User: The target is a DUF982 domain-containing protein from Rhizobiaceae, possibly just one domain of it: MLSVIWDNALAILLPGMPRAMEIKDPRNAMFVLAEKWPVTYGRAFQRALAFCAKAIEGKCSPSKARLAFLAAAREANVVVVR

The starting binder is this nanobody: QVQLVQSGGGLVQAGGSLRLSCAASVRLSDIYLIGWYRQAPGKQRELVADITDSGKTYYADSGKGRFTISRDNAKNTVYLQMNRLKPEDTAVYYCHALVLDDIPHGAWGQGTQVTVSS

This is the structural model for those sequences.
């Protein structure tokens, strides 16, 4: 079974949050996009959800989902702390 | 809005088994990812197991080999069978559903206490 864990976790700072949140795999990313994201729309937002879902199913690389998540962060002006 | 009603849980001796249930107010085919988190006192809520609408399962290391997640589409219900329970499994267990419709969102069940006595 292909691994869905990202080699390097991301850290993001959501608006209004006191601390950065670690995002280490597509499952974490989907949870954050659906539960905590500052918007519920946008092309990069929708692509990030789709690629994370594909990665969970083993239908695309975790790296692709990671890049899609970063694009969603840029679109929504979510700070990536790294 | 998706509503999740949990049942099951309770007090059990170490080595015993429990089955948790989570009934959804919508068809399970309309939920992308549904499963269980748990939270022990003083700890953060952690993922235990989940299952996708296509049936792909995930198990956290803490319960791998002992826990089985399954679903009954006719009853719109997901089950977590927990075997060989340990005192370390003591926690409040929460059902969580992730919906990816036009407005992606999550829903939580009310929580159910599982207590494993030594």
């Amino acid at each position: 079974m292909l691994s869905v864990i990202w080699d390097n976790a991301l850290a993001i700072l959501l608006p209004g949050m006191p601390r950065a949140m670690e995002i280490k795999d597509p499952r974490n990313a989907m949870f954050v996009l659906a539960e905590k994201w500052p918007v519920t729309y946008g092309r990069a937002f929708q692509r990030a959800l789709a690629f994370c879902a594909k990665a969970i199913e083993g239908k695309c690389s975790p790296s692709k989902a990671r890049l899609a998540f970063l694009a969603a962060a840029r679109e929504a002006n979510v700070v990536v702390v790294r | 809005q998706v509503q999740l009603v949990q049942s099951g849980g309770g007090l059990v001796q170490a080595g015993g088994s429990l089955r948790l249930s989570c009934a959804a107010s919508v068809r399970l085919s309309d939920i992308y990812l549904i499963g269980w988190y748990r939270q022990a006192p003083g700890k953060q809520r952690e993922l235990v197991a989940d299952i996708t609408d296509s049936g792909k399962t995930y198990y956290a290391d803490s319960g791998k080999g002992r826990f089985t997640i399954s679903r009954d589409n006719a009853k719109n219900t997901v089950y977590l069978q927990m075997n060989r329970l340990k005192p370390e499994d003591t926690a409040v267990y929460y059902c969580h559903a992730l919906v990816l419709d036009d407005i992606p969102h999550g829903a939580w069940g009310q929580g159910t206490q599982v207590t494993v006595s030594s």

Where do they meet?

Reply: On a mostly helical face of the target, where Met30, Phe31, Ala34, Phe45, Leu49 and Ala53 offer nonpolar surface and Arg27, Glu35 and Glu57 add charge. The binder's CDR1 lies against target Met30 and Ala53, CDR2 meets Arg27 and Glu57, and CDR3 covers much of the nonpolar patch. Numbering is sequential along each chain, with no antibody scheme. Every structure and outcome here is a computed prediction, not a laboratory measurement.

User: Binder Gly106 only grazes target Ala34 and Glu35. What is your verdict on p.Gly106Asn: a help, a hindrance, or neither?

Reply: A predicted hindrance, so the starting design remains the incumbent, the best so far on which each mutant is built. The mutant has no reliable placement on the target. Asparagine may be too large for this spot.

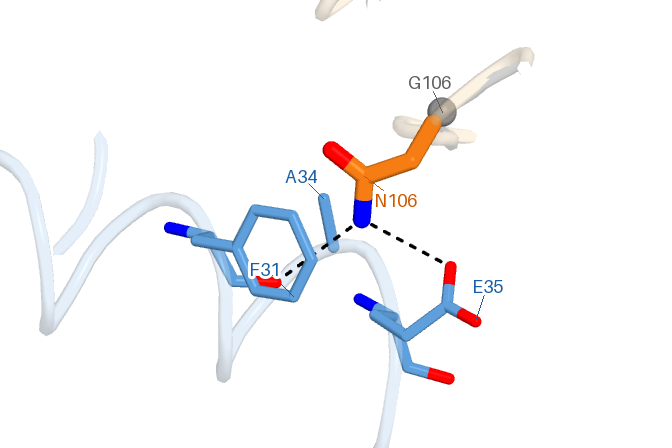
The change p.Gly106Asn near target Phe31, Ala34 and Glu35, with the old side chain gray, the new one orange and target residues blue. Each close-up shows one of several predicted models, with close polar atoms joined by dashes; the text counts only contacts that most of the models share.

User: Binder Ile103 rests on target Thr40, and binder His105 brushes target Ala34. Would I regret ordering p.Ile103Pro with p.His105Ile?

Reply: No, predicted binding improves, and both changes carry forward. Pro103 only skims Thr40, and Ile105 has no lasting target contact, so the contacts don't explain the gain. Proline might stiffen CDR3 usefully, but either change could be responsible.

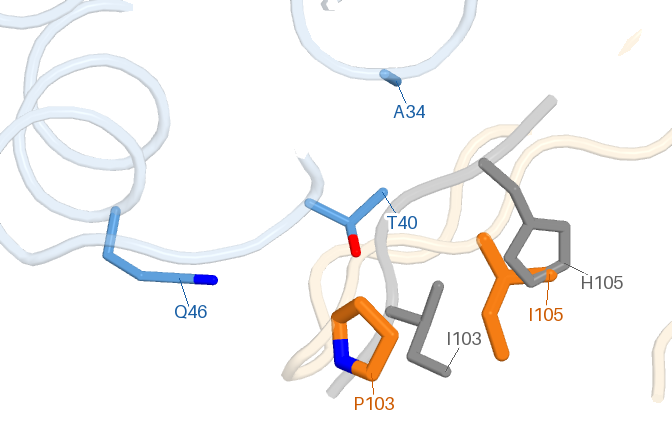
The changes p.Ile103Pro and p.His105Ile with target Ala34, Thr40 and Gln46.

User: Binder Tyr32 contacts target Met30, Ala53 and Glu57; Tyr58 meets target Arg27; His96 meets target Phe31 and Glu35; and Leu98 covers target Met30 and Ala34. If I introduce p.Tyr32Phe, p.Tyr58Arg, p.His96Ser and p.Leu98Tyr, does binding go down?

Reply: Yes, it is predicted to drop sharply, and the incumbent stays. No dependable complex emerges. An arginine beside Arg27 could be repelled, and tyrosine could crowd position 98, but the four effects can't be separated.

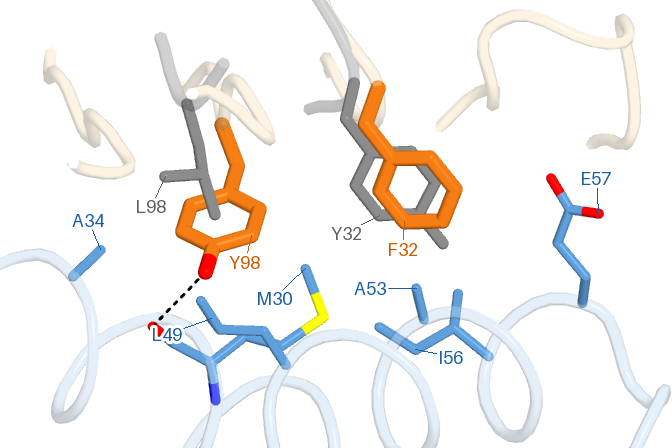
The changes p.Tyr32Phe and p.Leu98Tyr with target Met30, Ala34, Ala53 and Glu57.

User: Binder Lys56 lightly touches target Arg27, Ile56 and Glu57, while binder Pro104 nestles against target Ala34, Phe45 and Leu49. Is p.Lys56Asn plus p.Pro104Arg a help, a hindrance, or neither?

Reply: A large hindrance in the prediction, so neither is kept. The binder's position becomes uncertain. Plausibly, a long, charged arginine suits that nonpolar patch much less than compact proline does, though the change at 56 may contribute.

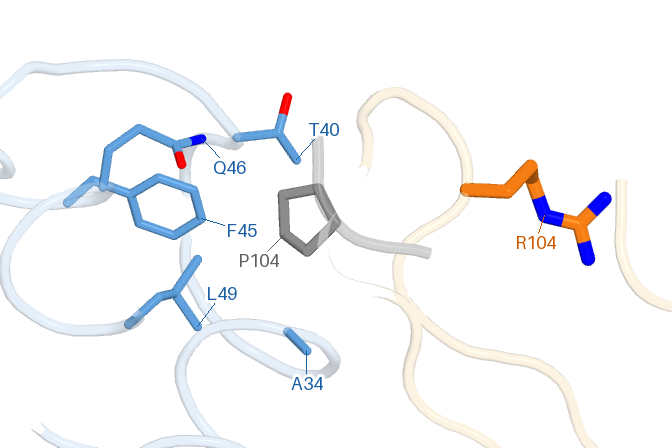
The change p.Pro104Arg, laid onto the incumbent's pose, with target Ala34, Phe45 and Leu49.

User: Binder Gly106 now just brushes target Glu35. Is p.Gly106Ser something I'd regret?

Reply: No, modelled binding improves, and this mutant becomes the incumbent. Ser106 sits against target Ala34 and hydrogen-bonds to Glu35. That glutamate also gains a hydrogen bond from binder Trp108 and loses one from binder His96. Serine probably supplies a donor small enough to fit where asparagine does not.

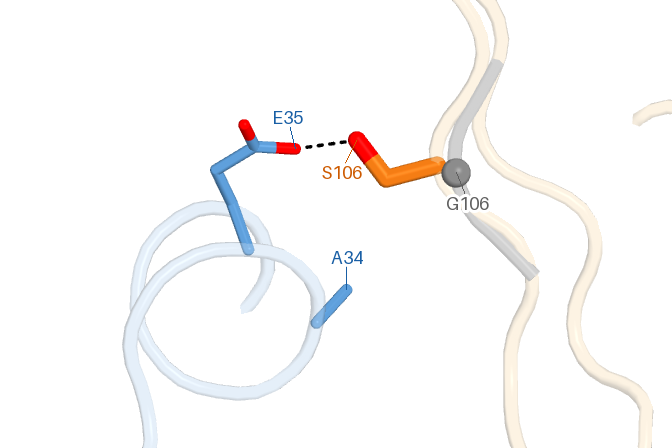
The change p.Gly106Ser with target Ala34 and Glu35.

User: In CDR2, Ser54 hydrogen-bonds to target Glu57. So if I introduce p.Ser54Tyr, does binding go down?

Reply: Yes, computed binding drops, so serine stays. Tyr54 leans on Glu57 without the hydrogen bond, and binder Thr52 loses its own bond to that residue. New contacts, including a bond from binder Lys56 to the backbone of target Ile56, apparently don't compensate. The carboxylate seems to prefer short hydroxyl side chains here.

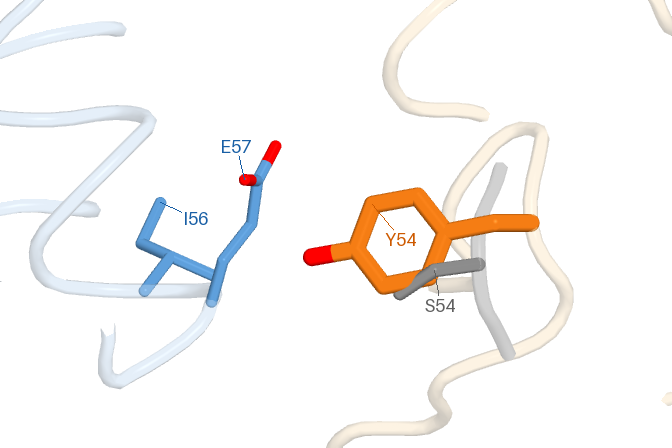
The change p.Ser54Tyr with target Ile56 and Glu57.

User: Binder Asp53 lies close to target Glu57, which is also negative. Your verdict on p.Asp53Ser?

Reply: A predicted help, and it joins the incumbent. Ser53 makes no consistent contact with the target, so the likely benefit is relief from charge repulsion. A change can improve an interface without adding a contact.

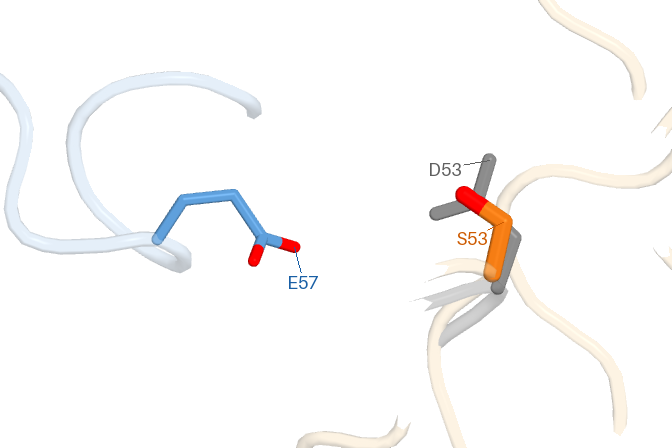
The change p.Asp53Ser with target Glu57.

User: Binder Asp102 lies against target Gln46 and hydrogen-bonds to it. Would I regret ordering p.Asp102Asn?

Reply: Not really; expected binding is about the same, and the incumbent keeps aspartate. Asn102 retains the hydrogen bond with less packing. Glutamine can pair with an acid or an amide, which suggests the charge matters little.

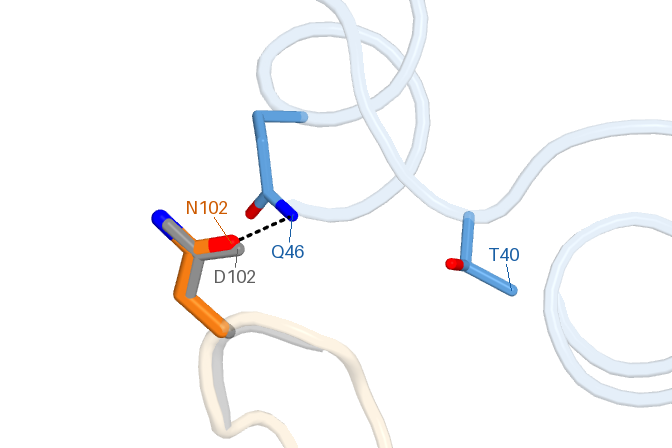
The change p.Asp102Asn with target Thr40 and Gln46.

User: Binder Tyr58 rests on target Arg27, and binder Pro103 skims target Thr40 and Gln46. With p.Tyr58Val and p.Pro103Asp, does binding go down?

Reply: Yes, steeply in the prediction, and both are dropped. With no trustworthy bound structure, the reason is a guess: valine removes an aromatic face that suits arginine, while aspartate may loosen CDR3 and adds charge beside binder Asp102.

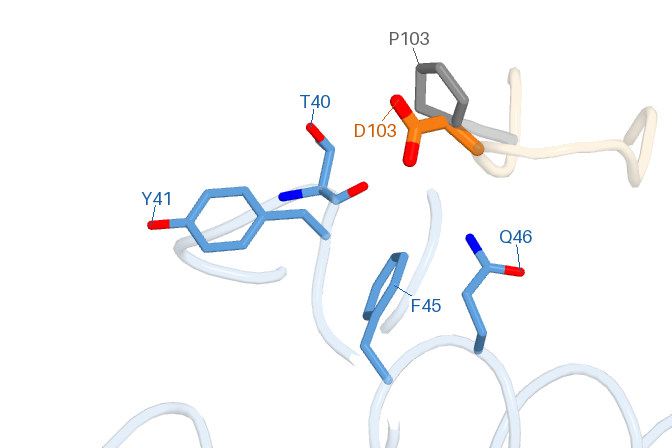
The change p.Pro103Asp, laid onto the incumbent's pose, with target Thr40, Tyr41, Phe45 and Gln46.

User: On the binder, Ser53 has no steady partner; Lys56 grazes target Arg27, Ile56 and Glu57; Leu100 covers target Met30 and Leu49; and Pro103 grazes target Thr40 and Gln46. Do p.Ser53Asp, p.Lys56Ile, p.Leu100Val and p.Pro103Ile together help, hinder, or neither?

Reply: They greatly hinder predicted binding, and the incumbent stands. The mutant can't be placed with confidence. Restoring Asp53 while removing a nearby positive charge may renew the repulsion from Glu57, and valine shortens the reach of position 100, but no single change can be blamed.

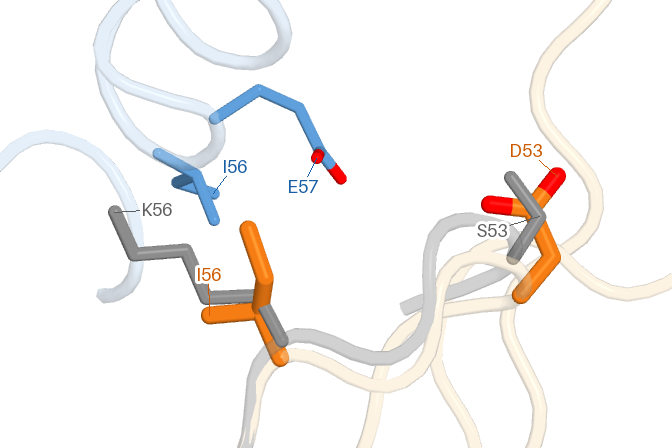
The changes p.Lys56Ile and p.Ser53Asp with target Ile56 and Glu57.

User: Binder Leu98 spans target Met30 and Ala34. Would I regret p.Leu98Val on its own?

Reply: Probably; modelled binding gets much worse, so this mutant is set aside. Val98 keeps Ala34 but no longer reaches Met30. Binder Pro103 settles onto target Thr40, while binder Asp102 loses its bond to target Gln46. With these neighbors, the shorter side chain may leave a gap and shift the loop.

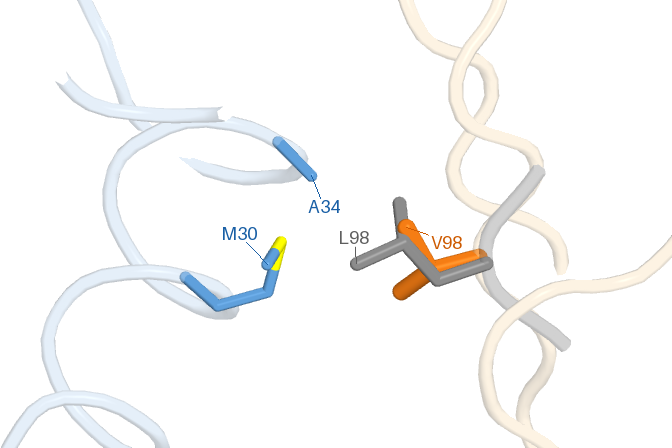
The change p.Leu98Val with target Met30 and Ala34.

User: Binder Tyr32 meets target Met30 and hydrogen-bonds to target Ala53 and Glu57; Asp50 forms a salt bridge with target Arg27; His96 touches target Phe31; and Ser106 meets target Ala34 and Glu35. If I introduce p.Tyr32Arg, p.Asp50Glu, p.His96Asp and p.Ser106Gly, does binding go down?

Reply: Yes, it is expected to fall a long way, and none is kept. No clear binding arrangement appears. Glycine gives up the serine hydroxyl, and new charges at 32 and 96 would face nonpolar surface, so several penalties may add up.

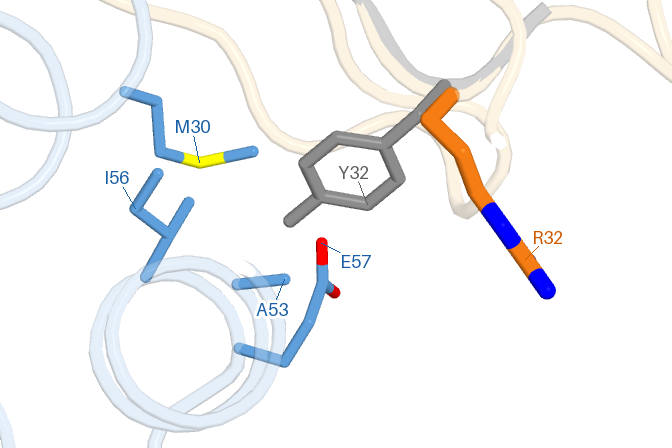
The change p.Tyr32Arg, laid onto the incumbent's pose, with target Met30, Ala53, Ile56 and Glu57.

User: Binder Leu100 sits against target Met30 and Leu49. What is your verdict on p.Leu100Phe?

Reply: A large predicted hindrance, so leucine stays. Phe100 holds Leu49 but loses Met30, and binder Tyr32 loses its bond to target Glu57. Binder Leu33, Thr52 and Pro103 all gain packing, so added contacts alone are a poor guide. The rigid ring probably fits less well and nudges the binder aside.

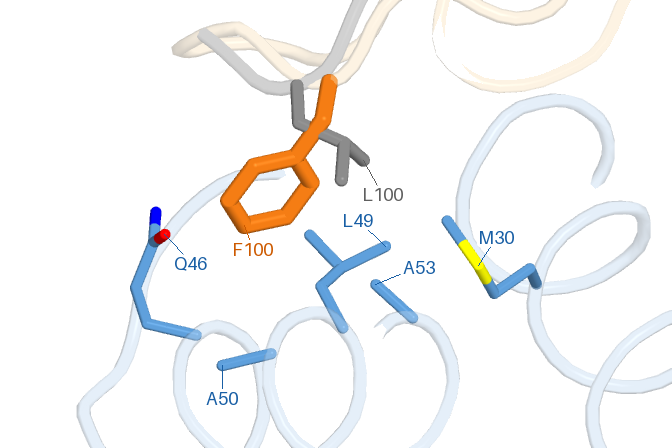
The change p.Leu100Phe with target Met30, Gln46, Leu49 and Ala53.

User: Binder Leu33 and Asp50 both meet target Arg27, His96 touches target Phe31, and Leu98 covers target Met30 and Ala34. Would I regret ordering p.Leu33Ala, p.Asp50Ile, p.His96Asn and p.Leu98Tyr together?

Reply: Probably; computed binding is far worse, and the incumbent holds. The complex is too uncertain to read contacts from. Isoleucine can't form the salt bridge to Arg27, and tyrosine may again be too bulky, although neither is tested alone.

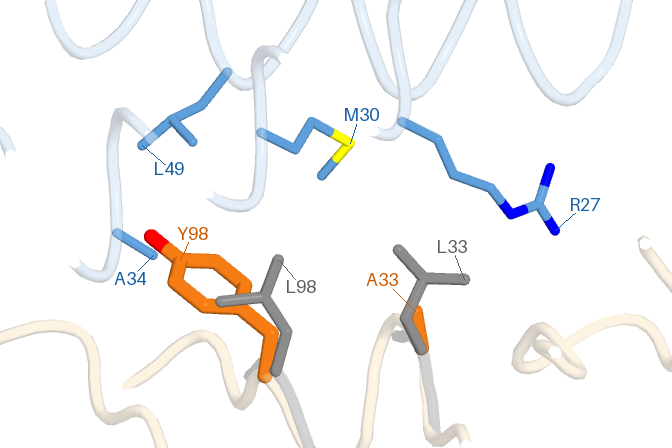
The changes p.Leu98Tyr and p.Leu33Ala, laid onto the incumbent's pose, with target Arg27, Met30, Ala34 and Leu49.

User: Binder Tyr32 meets target Met30 and hydrogen-bonds to the target's Glu57 and Ala53 backbone; Leu33 touches target Arg27; Leu98 covers target Met30 and Ala34; and Asp102 bonds to target Gln46. With p.Tyr32Phe, p.Leu33Ile, p.Leu98Val and p.Asp102Asn, does binding go down?

Reply: No, predicted binding goes up, and all four enter the incumbent. Phe32 gives up both hydrogen bonds but keeps its packing and adds target Ile56. Ile33 grazes Arg27 and Ile56, Val98 rests on Ala34, and Asn102 bonds to Gln46. Binder Leu47, Thr52 and Pro103 gain packing against target Arg27, Glu57 and Thr40, respectively. Since Val98 alone fares badly, its effect appears to depend on its neighbors, which may let the binder settle differently. The credit belongs to the combination.

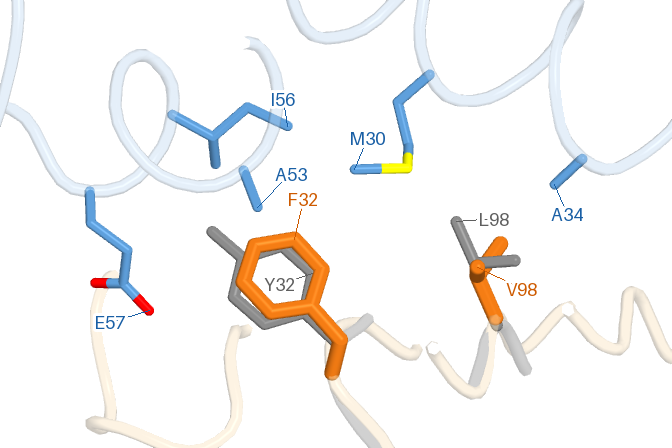
The changes p.Tyr32Phe and p.Leu98Val with target Met30, Ala34, Ala53, Ile56 and Glu57.

User: Binder Asp50 presses against target Arg27 in a salt bridge. Is p.Asp50Glu a help, a hindrance, or neither?

Reply: A hindrance, as modelled, so aspartate stays. Glu50 keeps the salt bridge but loses the close packing. Binder Thr52 also loses packing against target Glu57, as does binder Pro104 against target Ala34. The extra methylene may push the partners apart, suggesting that length matters as well as charge.

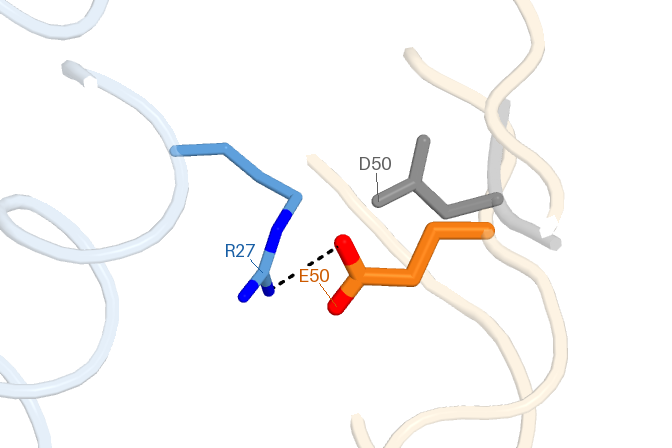
The change p.Asp50Glu with target Arg27.

User: Binder Asp50 pairs with target Arg27, and binder Val98 rests on target Ala34. Would I regret p.Asp50Trp with p.Val98Tyr?

Reply: Probably; predicted binding gets far worse, and neither is adopted. The binder finds no convincing position. Losing the salt bridge and forcing in two large rings are plausible causes, though their shares are unknown.

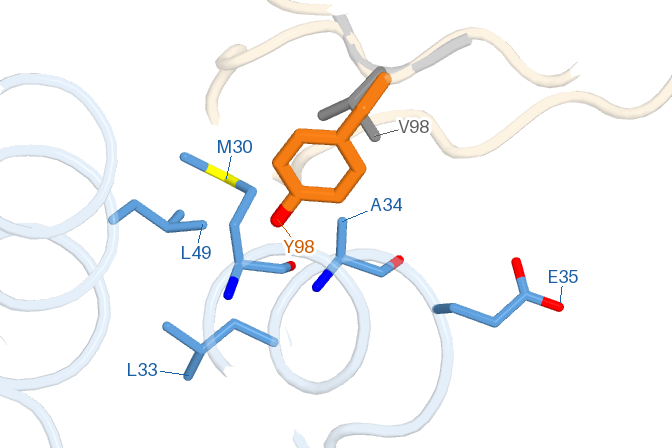
The change p.Val98Tyr, laid onto the incumbent's pose, with target Met30, Ala34, Glu35 and Leu49.

User: Which design comes out best overall?

Reply: The present incumbent: QVQLVQSGGGLVQAGGSLRLSCAASVRLSDIFIIGWYRQAPGKQRELVADITSSGKTYYADSGKGRFTISRDNAKNTVYLQMNRLKPEDTAVYYCHAVVLDNPPISAWGQGTQVTVSS

It carries p.Tyr32Phe, p.Leu33Ile, p.Asp53Ser, p.Leu98Val, p.Asp102Asn, p.Ile103Pro, p.His105Ile and p.Gly106Ser. Its predicted binding is far better than the starting design's, and its interface is modelled with confidence.

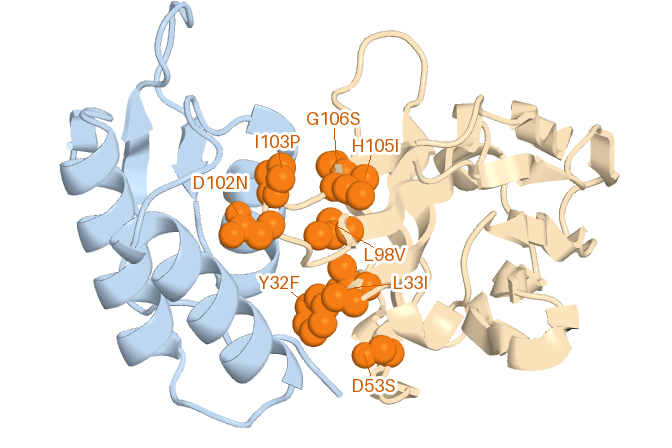
The whole final complex, with the target pale blue, the binder pale orange and side chains that differ from the start as orange spheres.

User: So what does this target want from a binder?

Reply: The predictions favor closely fitted nonpolar side chains across the helical face: binder Phe32 on target Met30, Ala53 and Ile56, Leu100 on target Met30, and Pro104 on target Ala34, Phe45 and Leu49. Position 98 suits an aliphatic residue, with valine favored only alongside its companion changes. The rings of binder Tyr37, His96 and Trp108 cover target Phe31.

Around that patch, they favor mostly short polar partners: binder Asp50 for target Arg27, with Tyr58 alongside; Thr52 and Ser54 for target Glu57; Ser106, joined by Trp108, for target Glu35; and aspartate or asparagine at 102 for target Gln46.

They disfavor an acid at binder position 53 and larger replacements at 50, 54, 100 and 106. Less certainly, because the evidence comes from combined changes, they also argue against tyrosine at 98, losing the ring at 58, and placing charges at 32, 96, 103 or 104.